Side-chain swaps in a minibinder against a thioredoxin domain-containing protein

The target was a thioredoxin domain-containing protein with the sequence: MKNSILSCLFLFCLTQANAQLNLGDPLPAVFLKNTTDVNQSIATYSGKVVLIDFWAAWCGPCRLANRKLVKLYNATSREQFEIIGISLDVKPELWKKAIEKDNIKYMQVIDPKGFDAPTAIQFGVEQLPASFLFDANGILIAINPTEEQIKKHLNQ

The starting minibinder had the sequence: QEFPINDKEYEALFNAHESGFYLLSELEDDEEVSEEQLERLRKALSLMQRIISKYRLWKYEQEEAEQQ

Here is the predicted structure of the unmutated complex.
Amino acid sequence: MKNSILSCLFLFCLTQANAQLNLGDPLPAVFLKNTTDVNQSIATYSGKVVLIDFWAAWCGPCRLANRKLVKLYNATSREQFEIIGISLDVKPELWKKAIEKDNIKYMQVIDPKGFDAPTAIQFGVEQLPASFLFDANGILIAINPTEEQIKKHLNQ
Amino acid sequence: QEFPINDKEYEALFNAHESGFYLLSELEDDEEVSEEQLERLRKALSLMQRIISKYRLWKYEQEEAEQQ
């Protein structure tokens, strides 16, 4: 039955369960532990433009990108913009040290299996850094956006 | 003990990937470098990074097993 035109709604649900994210997809339900070992839902940031940033402490390019993201975060409104870091580090202590060294103040969670992590697979993350921009309605509007692209979506 | 590379080879791979990333970012604005050459380098760096990630996970699991 799931193979007809009437199954388009089922295909949408199955796509959420079995395929990587595409532009226009909603922010998936993700529950991961934060730096104090508390499960966090990332979906609770509805109503804001949200950048999901995949990184790892061992990833030099990610560390450079963190410095730029920290500047962007400090220059933007928390009512309009949020950044959520998802680390693929396997060692939480190195992750926490990197957060401190990079002066990261936005929400941080960890999915500790590298590229085999369920969220990395779900988002289709094949290399780091990788980022995903969601609009205030929770819809994916850009993958690996530039800072200029992010700013264009703020306040609009 | 079954990972295909040792610690010394891992360190060399890690350093090569880091250097390659910075070189790629310089080359992406160079009009004399073909898109085909850039894409081959991007693929190589992506594969290196995946090996780096797998090695770090394997190493962590070995360390956890040794502490049991």
């Amino acid at each position: 039955m799931k193979n007809s035109i009437l199954s388009c709604l089922f295909l949408f649900c199955l796509t959420q369960a079995n395929a990587q994210l595409n532009l226009g997809d909603p922010l998936p339900a993700v529950f991961l532990k934060n730096t104090t070992d508390v499960n966090q839902s990332i979906a609770t940031y509805s109503g804001k433009v949200v950048l999901i940033d995949f990184w790892a402490a061992w990833c030099g390019p990610c560390r450079l990108a963190n410095r730029k993201l920290v500047k962007l975060y400090n220059a933007t409104s928390r009512e309009q913009f949020e950044i959520i870091g998802i680390s693929l580090d396997v060692k939480p202590e190195l992750w926490k040290k990197a957060i401190e060294k990079d002066n990261i103040k936005y929400m941080q969670v960890i999915d500790p299996k590298g590229f085999d992590a369920p969220t990395a697979i779900q988002f289709g993350v094949e290399q780091l850094p990788a980022s995903f921009l969601f609009d205030a309605n929770g819809i994916l509007i850009a993958i690996n956006p530039t800072e200029e692209q992010i700013k264009k979506h703020l306040n609009q | 003990q079954e990972f295909p590379i040792n610690d010394k080879e891992y360190e060399a791979l890690f350093n090569a990937h880091e250097s390659g990333f910075y070189l790629l970012s310089e080359l992406e604005d160079d009009e004399e470098v073909s898109e085909e050459q850039l894409e081959r380098l991007r693929k190589a760096l992506s594969l290196m990074q995946r090996i780096i990630s797998k090695y770090r996970l394997w190493k962590y699991e070995q360390e956890e097993a040794e502490q049991q």

All structures and changes in binding described here were computed, and none was measured.

The first candidate combined the binder swaps R50Q, L57A and E63R, and was predicted to be severely damaging. In the starting design, which served as the initial baseline, these helix 2 residues lay against target F115, covered target V90 and formed a salt bridge with target K91, respectively. The candidate could not be placed reliably on the target. A smaller hydrophobic side chain and a positive charge facing a lysine were both plausible causes.

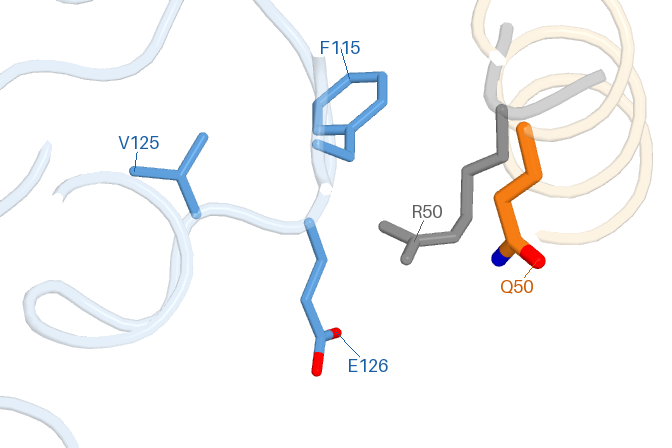
R50Q laid onto the baseline pose near target F115, V125 and E126, with the old side chain in gray, the new one in orange and target residues in blue. In every panel, a dashed line is a polar contact in that particular model; only those that persist from model to model count as bonds in the text.

R56Q with L57M was predicted to be damaging. Binder Q56 still met target W58, and binder M57 reached target K113 as well as V90. Elsewhere, binder E18 and Y22 gained contact with target P61, and the salt bridge to target D116 passed from binder K54 to R50. Binder E18 and S53 lost their hydrogen bonds to the target backbone at G60 and F115, which may have outweighed the added packing.

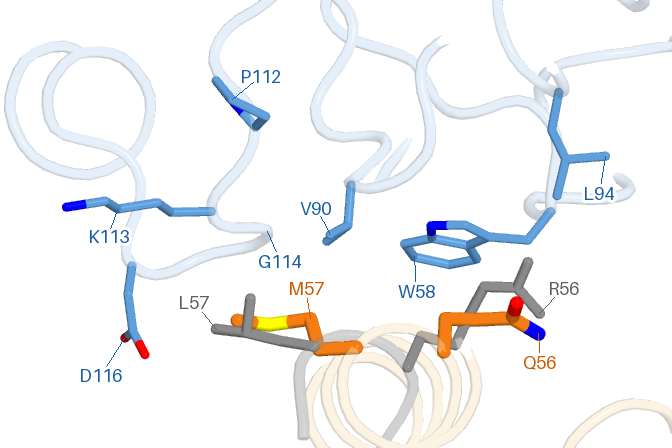
L57M and R56Q with target W58, V90, K113 and D116.

Pairing E18A with L57F was predicted to be highly damaging. Alanine could not make the side-chain hydrogen bond from binder E18 to target G60, and phenylalanine brought a rigid ring to the position facing target V90. No dependable complex emerged to show which mattered more.

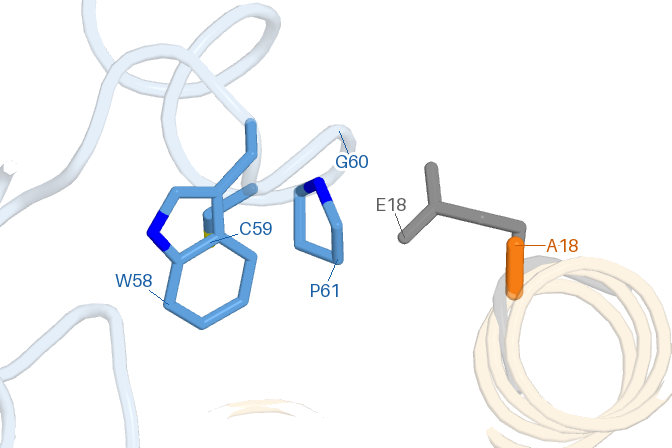
E18A overlaid on the baseline pose beside target W58, C59, G60 and P61.

The helix 1 swaps E18I and F21I were predicted to do severe damage. They removed the carboxylate that bonded to target G60 and the ring that rested on target P61, and the binding mode became uncertain. Two beta-branched residues about a turn apart may also have strained the helix.

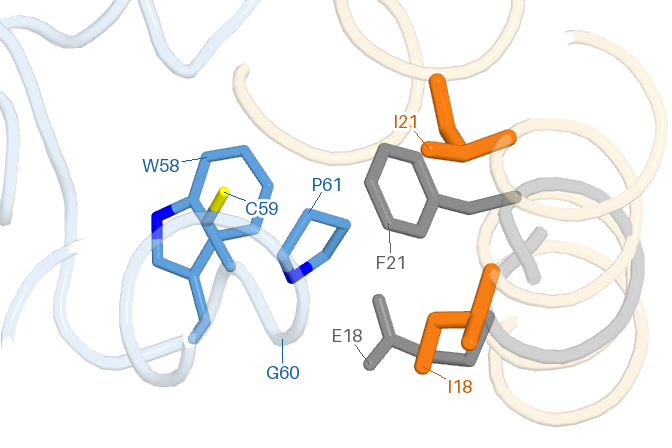
F21I and E18I beside the target segment from W58 to P61.

For Q49D, S53G and R56N together, the prediction was again severe damage. Binder Q49 had nestled among target W58, F115, Q127 and L128 while hydrogen bonding to the L128 backbone. Binder S53 had bonded to the backbone of target F115, and binder R56 had lain against target W58. The candidate found no convincing orientation, perhaps because all three replacements were too short to maintain this central patch.

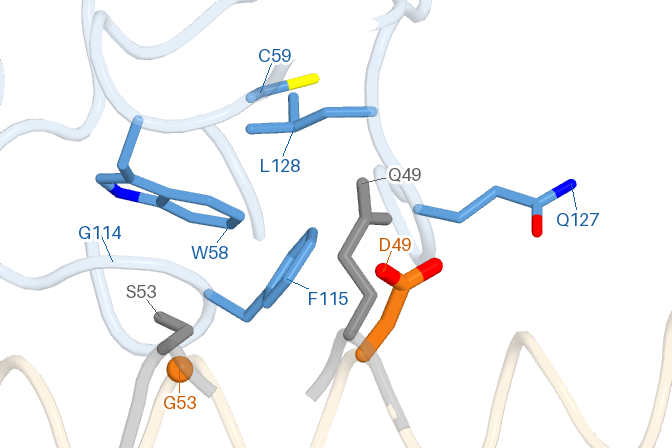
Q49D and S53G superimposed on the baseline pose with target W58, F115, Q127 and L128.

A candidate carrying F21Q and R56E was predicted to be strongly damaging. It gave up the aromatic contact with target P61 and put an acid where arginine had met target W58. A tryptophan face generally suits a cation better than an anion, although no trustworthy structure was obtained to support that explanation.

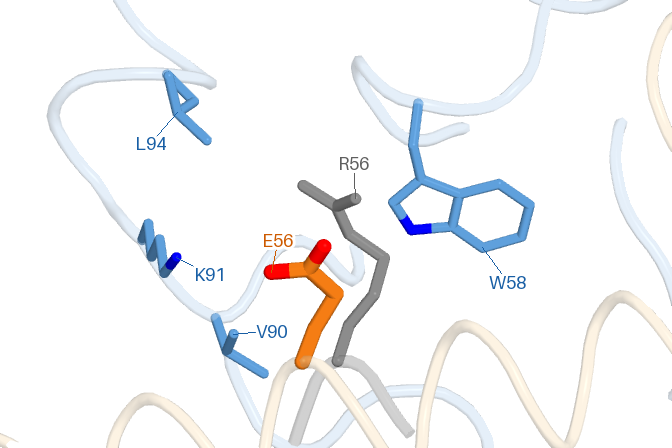
R56E with target W58, V90, K91 and L94.

F14I and Y60V were jointly predicted to be very damaging. Binder F14 had leaned on target W58, and binder Y60 had spanned target V90 and K91. Both rings became smaller, beta-branched side chains that probably lacked the same reach, and the placement of the binder was left unresolved.

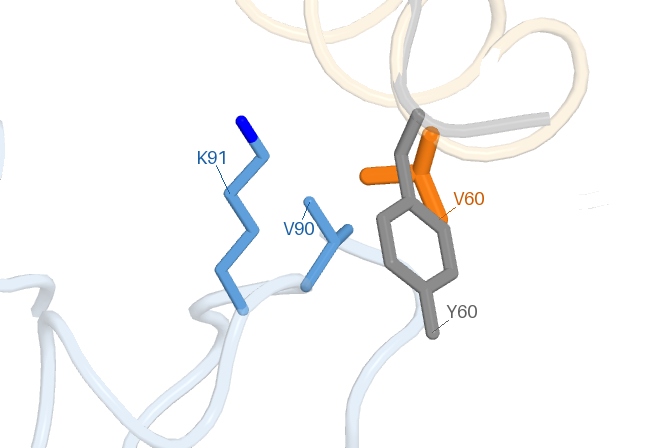
Y60V laid onto the baseline pose next to target V90 and K91.

The combination of H17Y, Q37E and R56K was predicted to be advantageous. Binder H17 had made no stable contact, whereas Y17 settled against target W58. Binder K56 kept a long cationic side chain on that tryptophan, and binder position 37 stayed out of contact. Binder F21 spread onto target G60 and L64, and binder S46 gained a hydrogen bond to target Q127. In exchange, binder E18 lost its bond to target G60, and binder Y22 and Q49 stopped packing against target L64 and Q127, respectively. The new aromatic contact was an appealing explanation, but it was not tested alone. All three swaps entered the baseline.

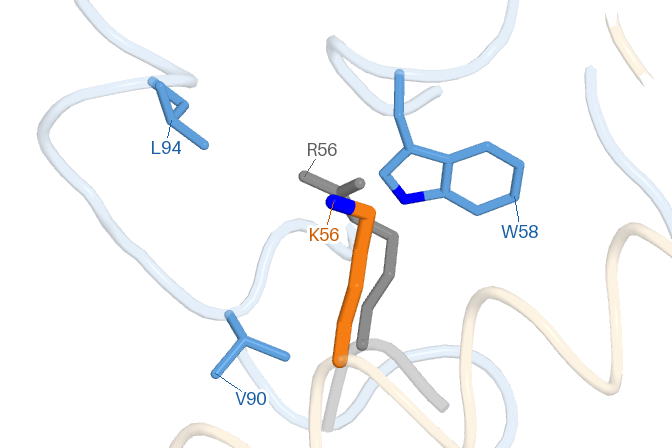
R56K with target W58, V90 and L94.

E9Q with Y60H was predicted to be tolerated, with little change either way. Binder position 9 had no lasting target contact in either form. Binder H60 retained target V90 but no longer reached target K91, suggesting that this part of the tyrosine's packing was dispensable. The baseline was kept.

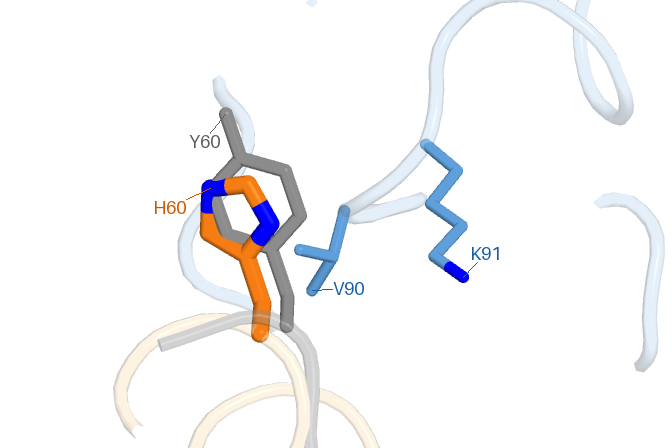
Y60H beside target V90 and K91.

Introducing F21L, R50M and L57G was predicted to be severely damaging. In the baseline, binder F21 covered target G60, P61 and L64, binder R50 lay along target F115 and bonded to the backbone of target E126, and binder L57 met target V90 and K113. No reliable arrangement was found after the swaps. Methionine lacked arginine's hydrogen-bond donors, while glycine removed a packing side chain and may have loosened helix 2.

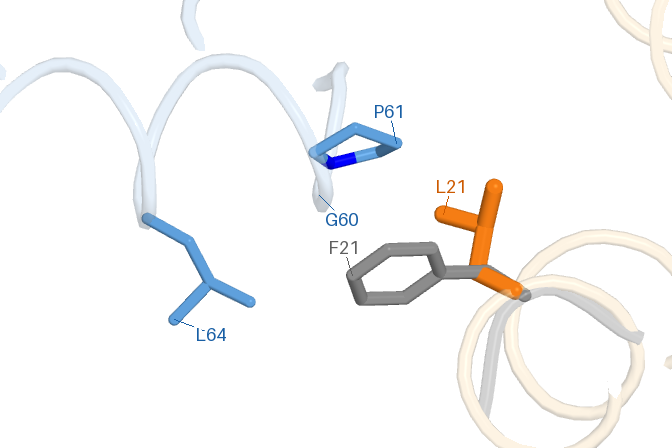
F21L overlaid on the baseline pose with target G60, P61 and L64.

F21N, S46G and Y60H were together predicted to be advantageous. Binder N21 kept only the contact with target P61, and binder H60 only that with target V90. Binder G46 merely grazed target Q127, to which serine had hydrogen bonded, but the backbone of binder R42 now bonded to that glutamine instead. Removing the serine side chain may have let target Q127 approach helix 2 more closely. Because Y60H had appeared in a neutral candidate, the other swaps were likelier sources of the gain, though they could not be separated. This candidate became the baseline.

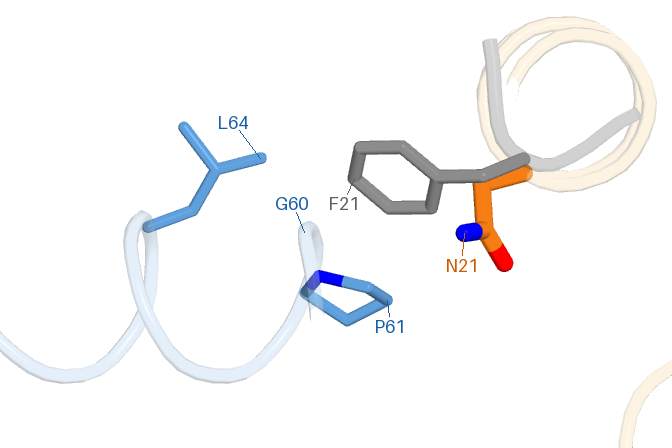
F21N with target G60, P61 and L64.

Severe damage was predicted for Q49N with R50M. Both original residues had touched target F115 and bonded to the target backbone, binder Q49 at L128 and binder R50 at E126. Asparagine kept the amide on a shorter arm, and methionine offered bulk without a donor. Loss of those bonds could explain why no well-defined complex resulted.

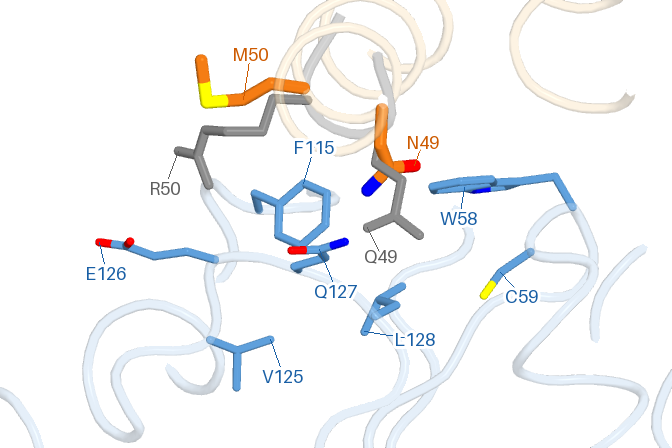
Q49N and R50M laid onto the baseline pose among target W58, F115, E126 and L128.

Y22E and L24H, both in helix 1, were predicted to be advantageous. Neither position held a steady contact with the target before or after. The salt bridge between binder K54 and target D116, seen in the starting design, reappeared, but the contacts did not explain how swaps on the other helix brought this about. Both were carried into the baseline.

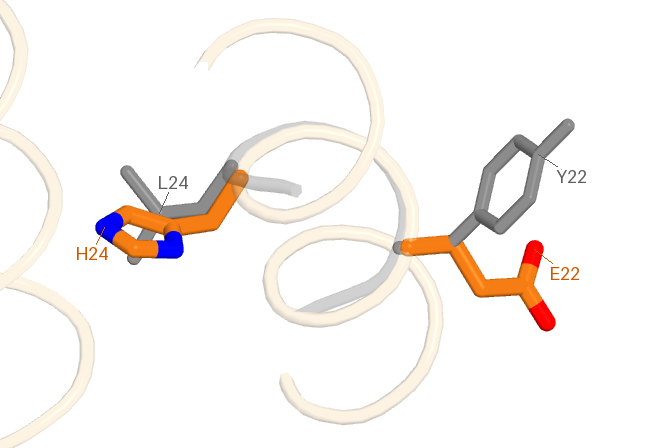
Y22E and L24H, with no target residue near enough to be drawn.

The candidate with S19A, D29E and S53A was predicted to be tolerated, leaving binding about level. Binder positions 19 and 29 remained out of contact. Binder A53 still sat against target F115 without serine's hydrogen bond, suggesting that a small side chain could suffice in this setting. The swaps were not retained.

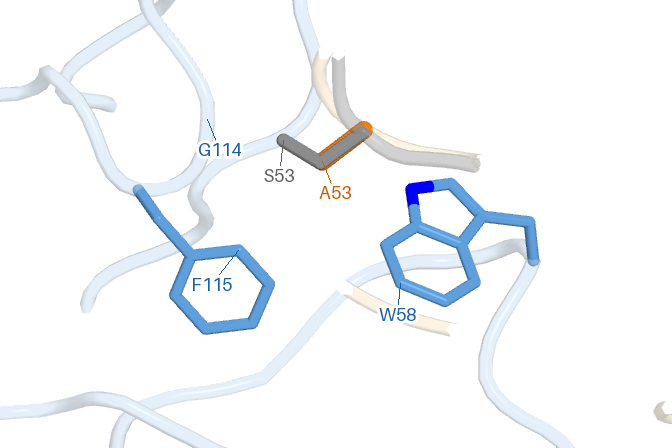
S53A with target W58, G114 and F115.

When S53A came with N15K and L41M, the result was predicted to be highly damaging. Binder N15 and L41 had made no persistent target contact, and the candidate could not be positioned with confidence. Since loss of the serine bond to target F115 had just been tolerated, the accompanying swaps or the combination were probably responsible, for reasons the contacts did not reveal.

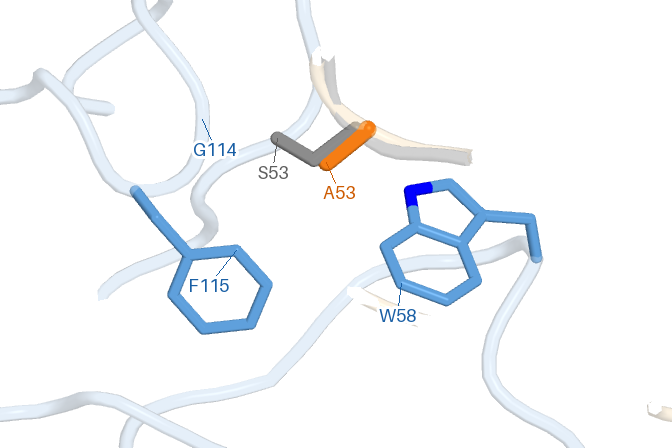
S53A superimposed on the baseline pose near target W58, G114 and F115.

F14I, R50I and I52L were predicted to be strongly damaging as a set. The binder adopted a different pose, in which its residue 14 no longer engaged target W58 and its residue 50 lost target F115 and E126. Binder residue 52 moved from target W58 to Q127. Disturbing the partners of both target aromatics at once may have removed what held the original orientation.

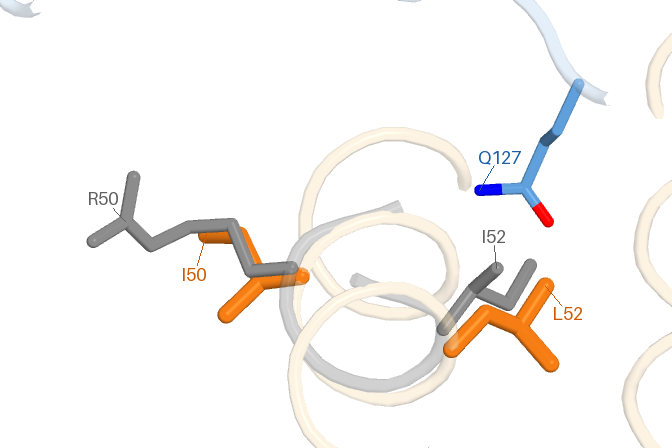
R50I and I52L near target Q127, with the old binder laid onto the new pose.

S25R with L57V was predicted to be essentially neutral. Binder R25 reached target L64, where serine had made no contact, and binder V57 preserved leucine's contacts with target V90 and K113. A smaller aliphatic residue thus seemed adequate, and the extra contact brought no evident net benefit. The baseline did not change.

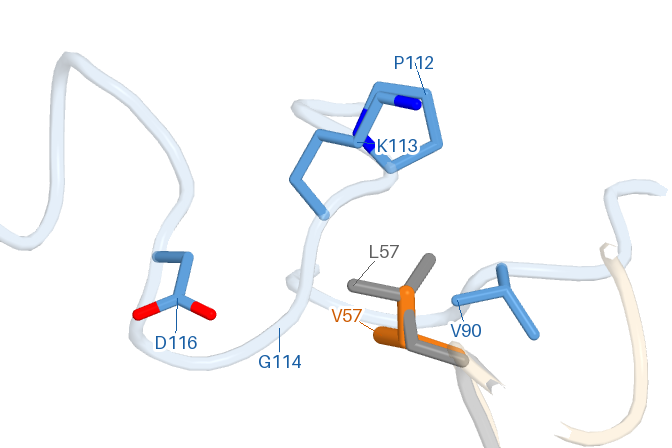
L57V with target V90, P112 and K113.

G46A with I52F was predicted to be severely damaging. Binder G46 had lightly brushed target E126 and Q127, while binder I52 had fitted against target W58. Both swaps added volume, so crowding was a reasonable inference, but there was no credible model of the complex in which to locate a clash.

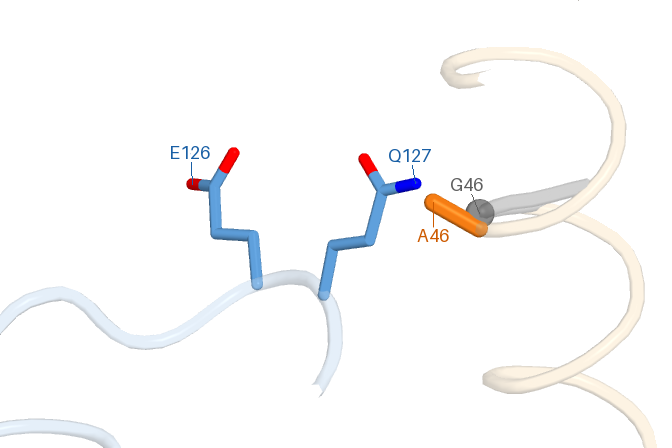
G46A overlaid on the baseline pose beside target E126 and Q127.

The best design overall was the baseline carrying H17Y, F21N, Y22E, L24H, Q37E, S46G, R56K and Y60H. It was predicted to bind far better than the starting design, and its interface was modelled with confidence.

Its sequence was: QEFPINDKEYEALFNAYESGNELHSELEDDEEVSEEELERLRKALGLMQRIISKYKLWKHEQEEAEQQ

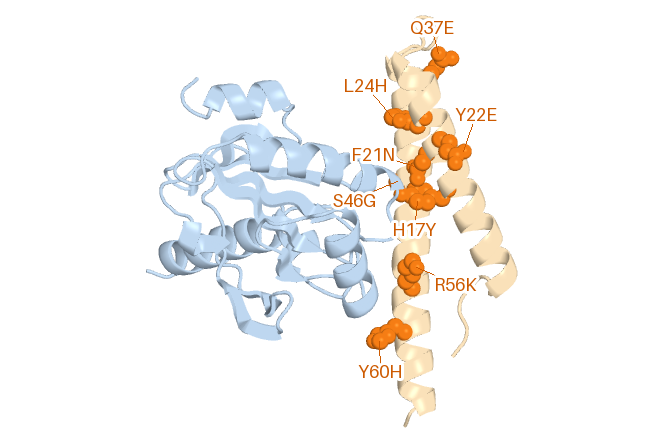
The whole final complex, with the target in pale blue, the binder in pale orange and side chains that differ from the start as orange spheres.

Overall, the predictions favored a binder that surrounded target W58, using aromatic residues at binder positions 14 and 17, isoleucine at 52 and a long cationic side chain at 56. Around target F115, they favored binder Q49 and R50, whose long polar side chains reached the target backbone at L128 and E126, and a small residue at binder position 53. Target V90 was suited by leucine or valine at binder position 57 and histidine or tyrosine at 60, while binder K54 and E63 complemented the charges of target D116 and K91. The best design also had asparagine facing target P61 and glycine beside target Q127, a reminder that fewer side-chain contacts could accompany better predicted binding.

The predictions disfavored combinations that shortened binder Q49, replaced binder R50 or F14, added bulk at binder positions 46 and 52, reversed the charge at 56 or 63, or put glycine, alanine or phenylalanine at 57. Because every candidate carried several swaps, these preferences applied more firmly to the combinations than to any single residue.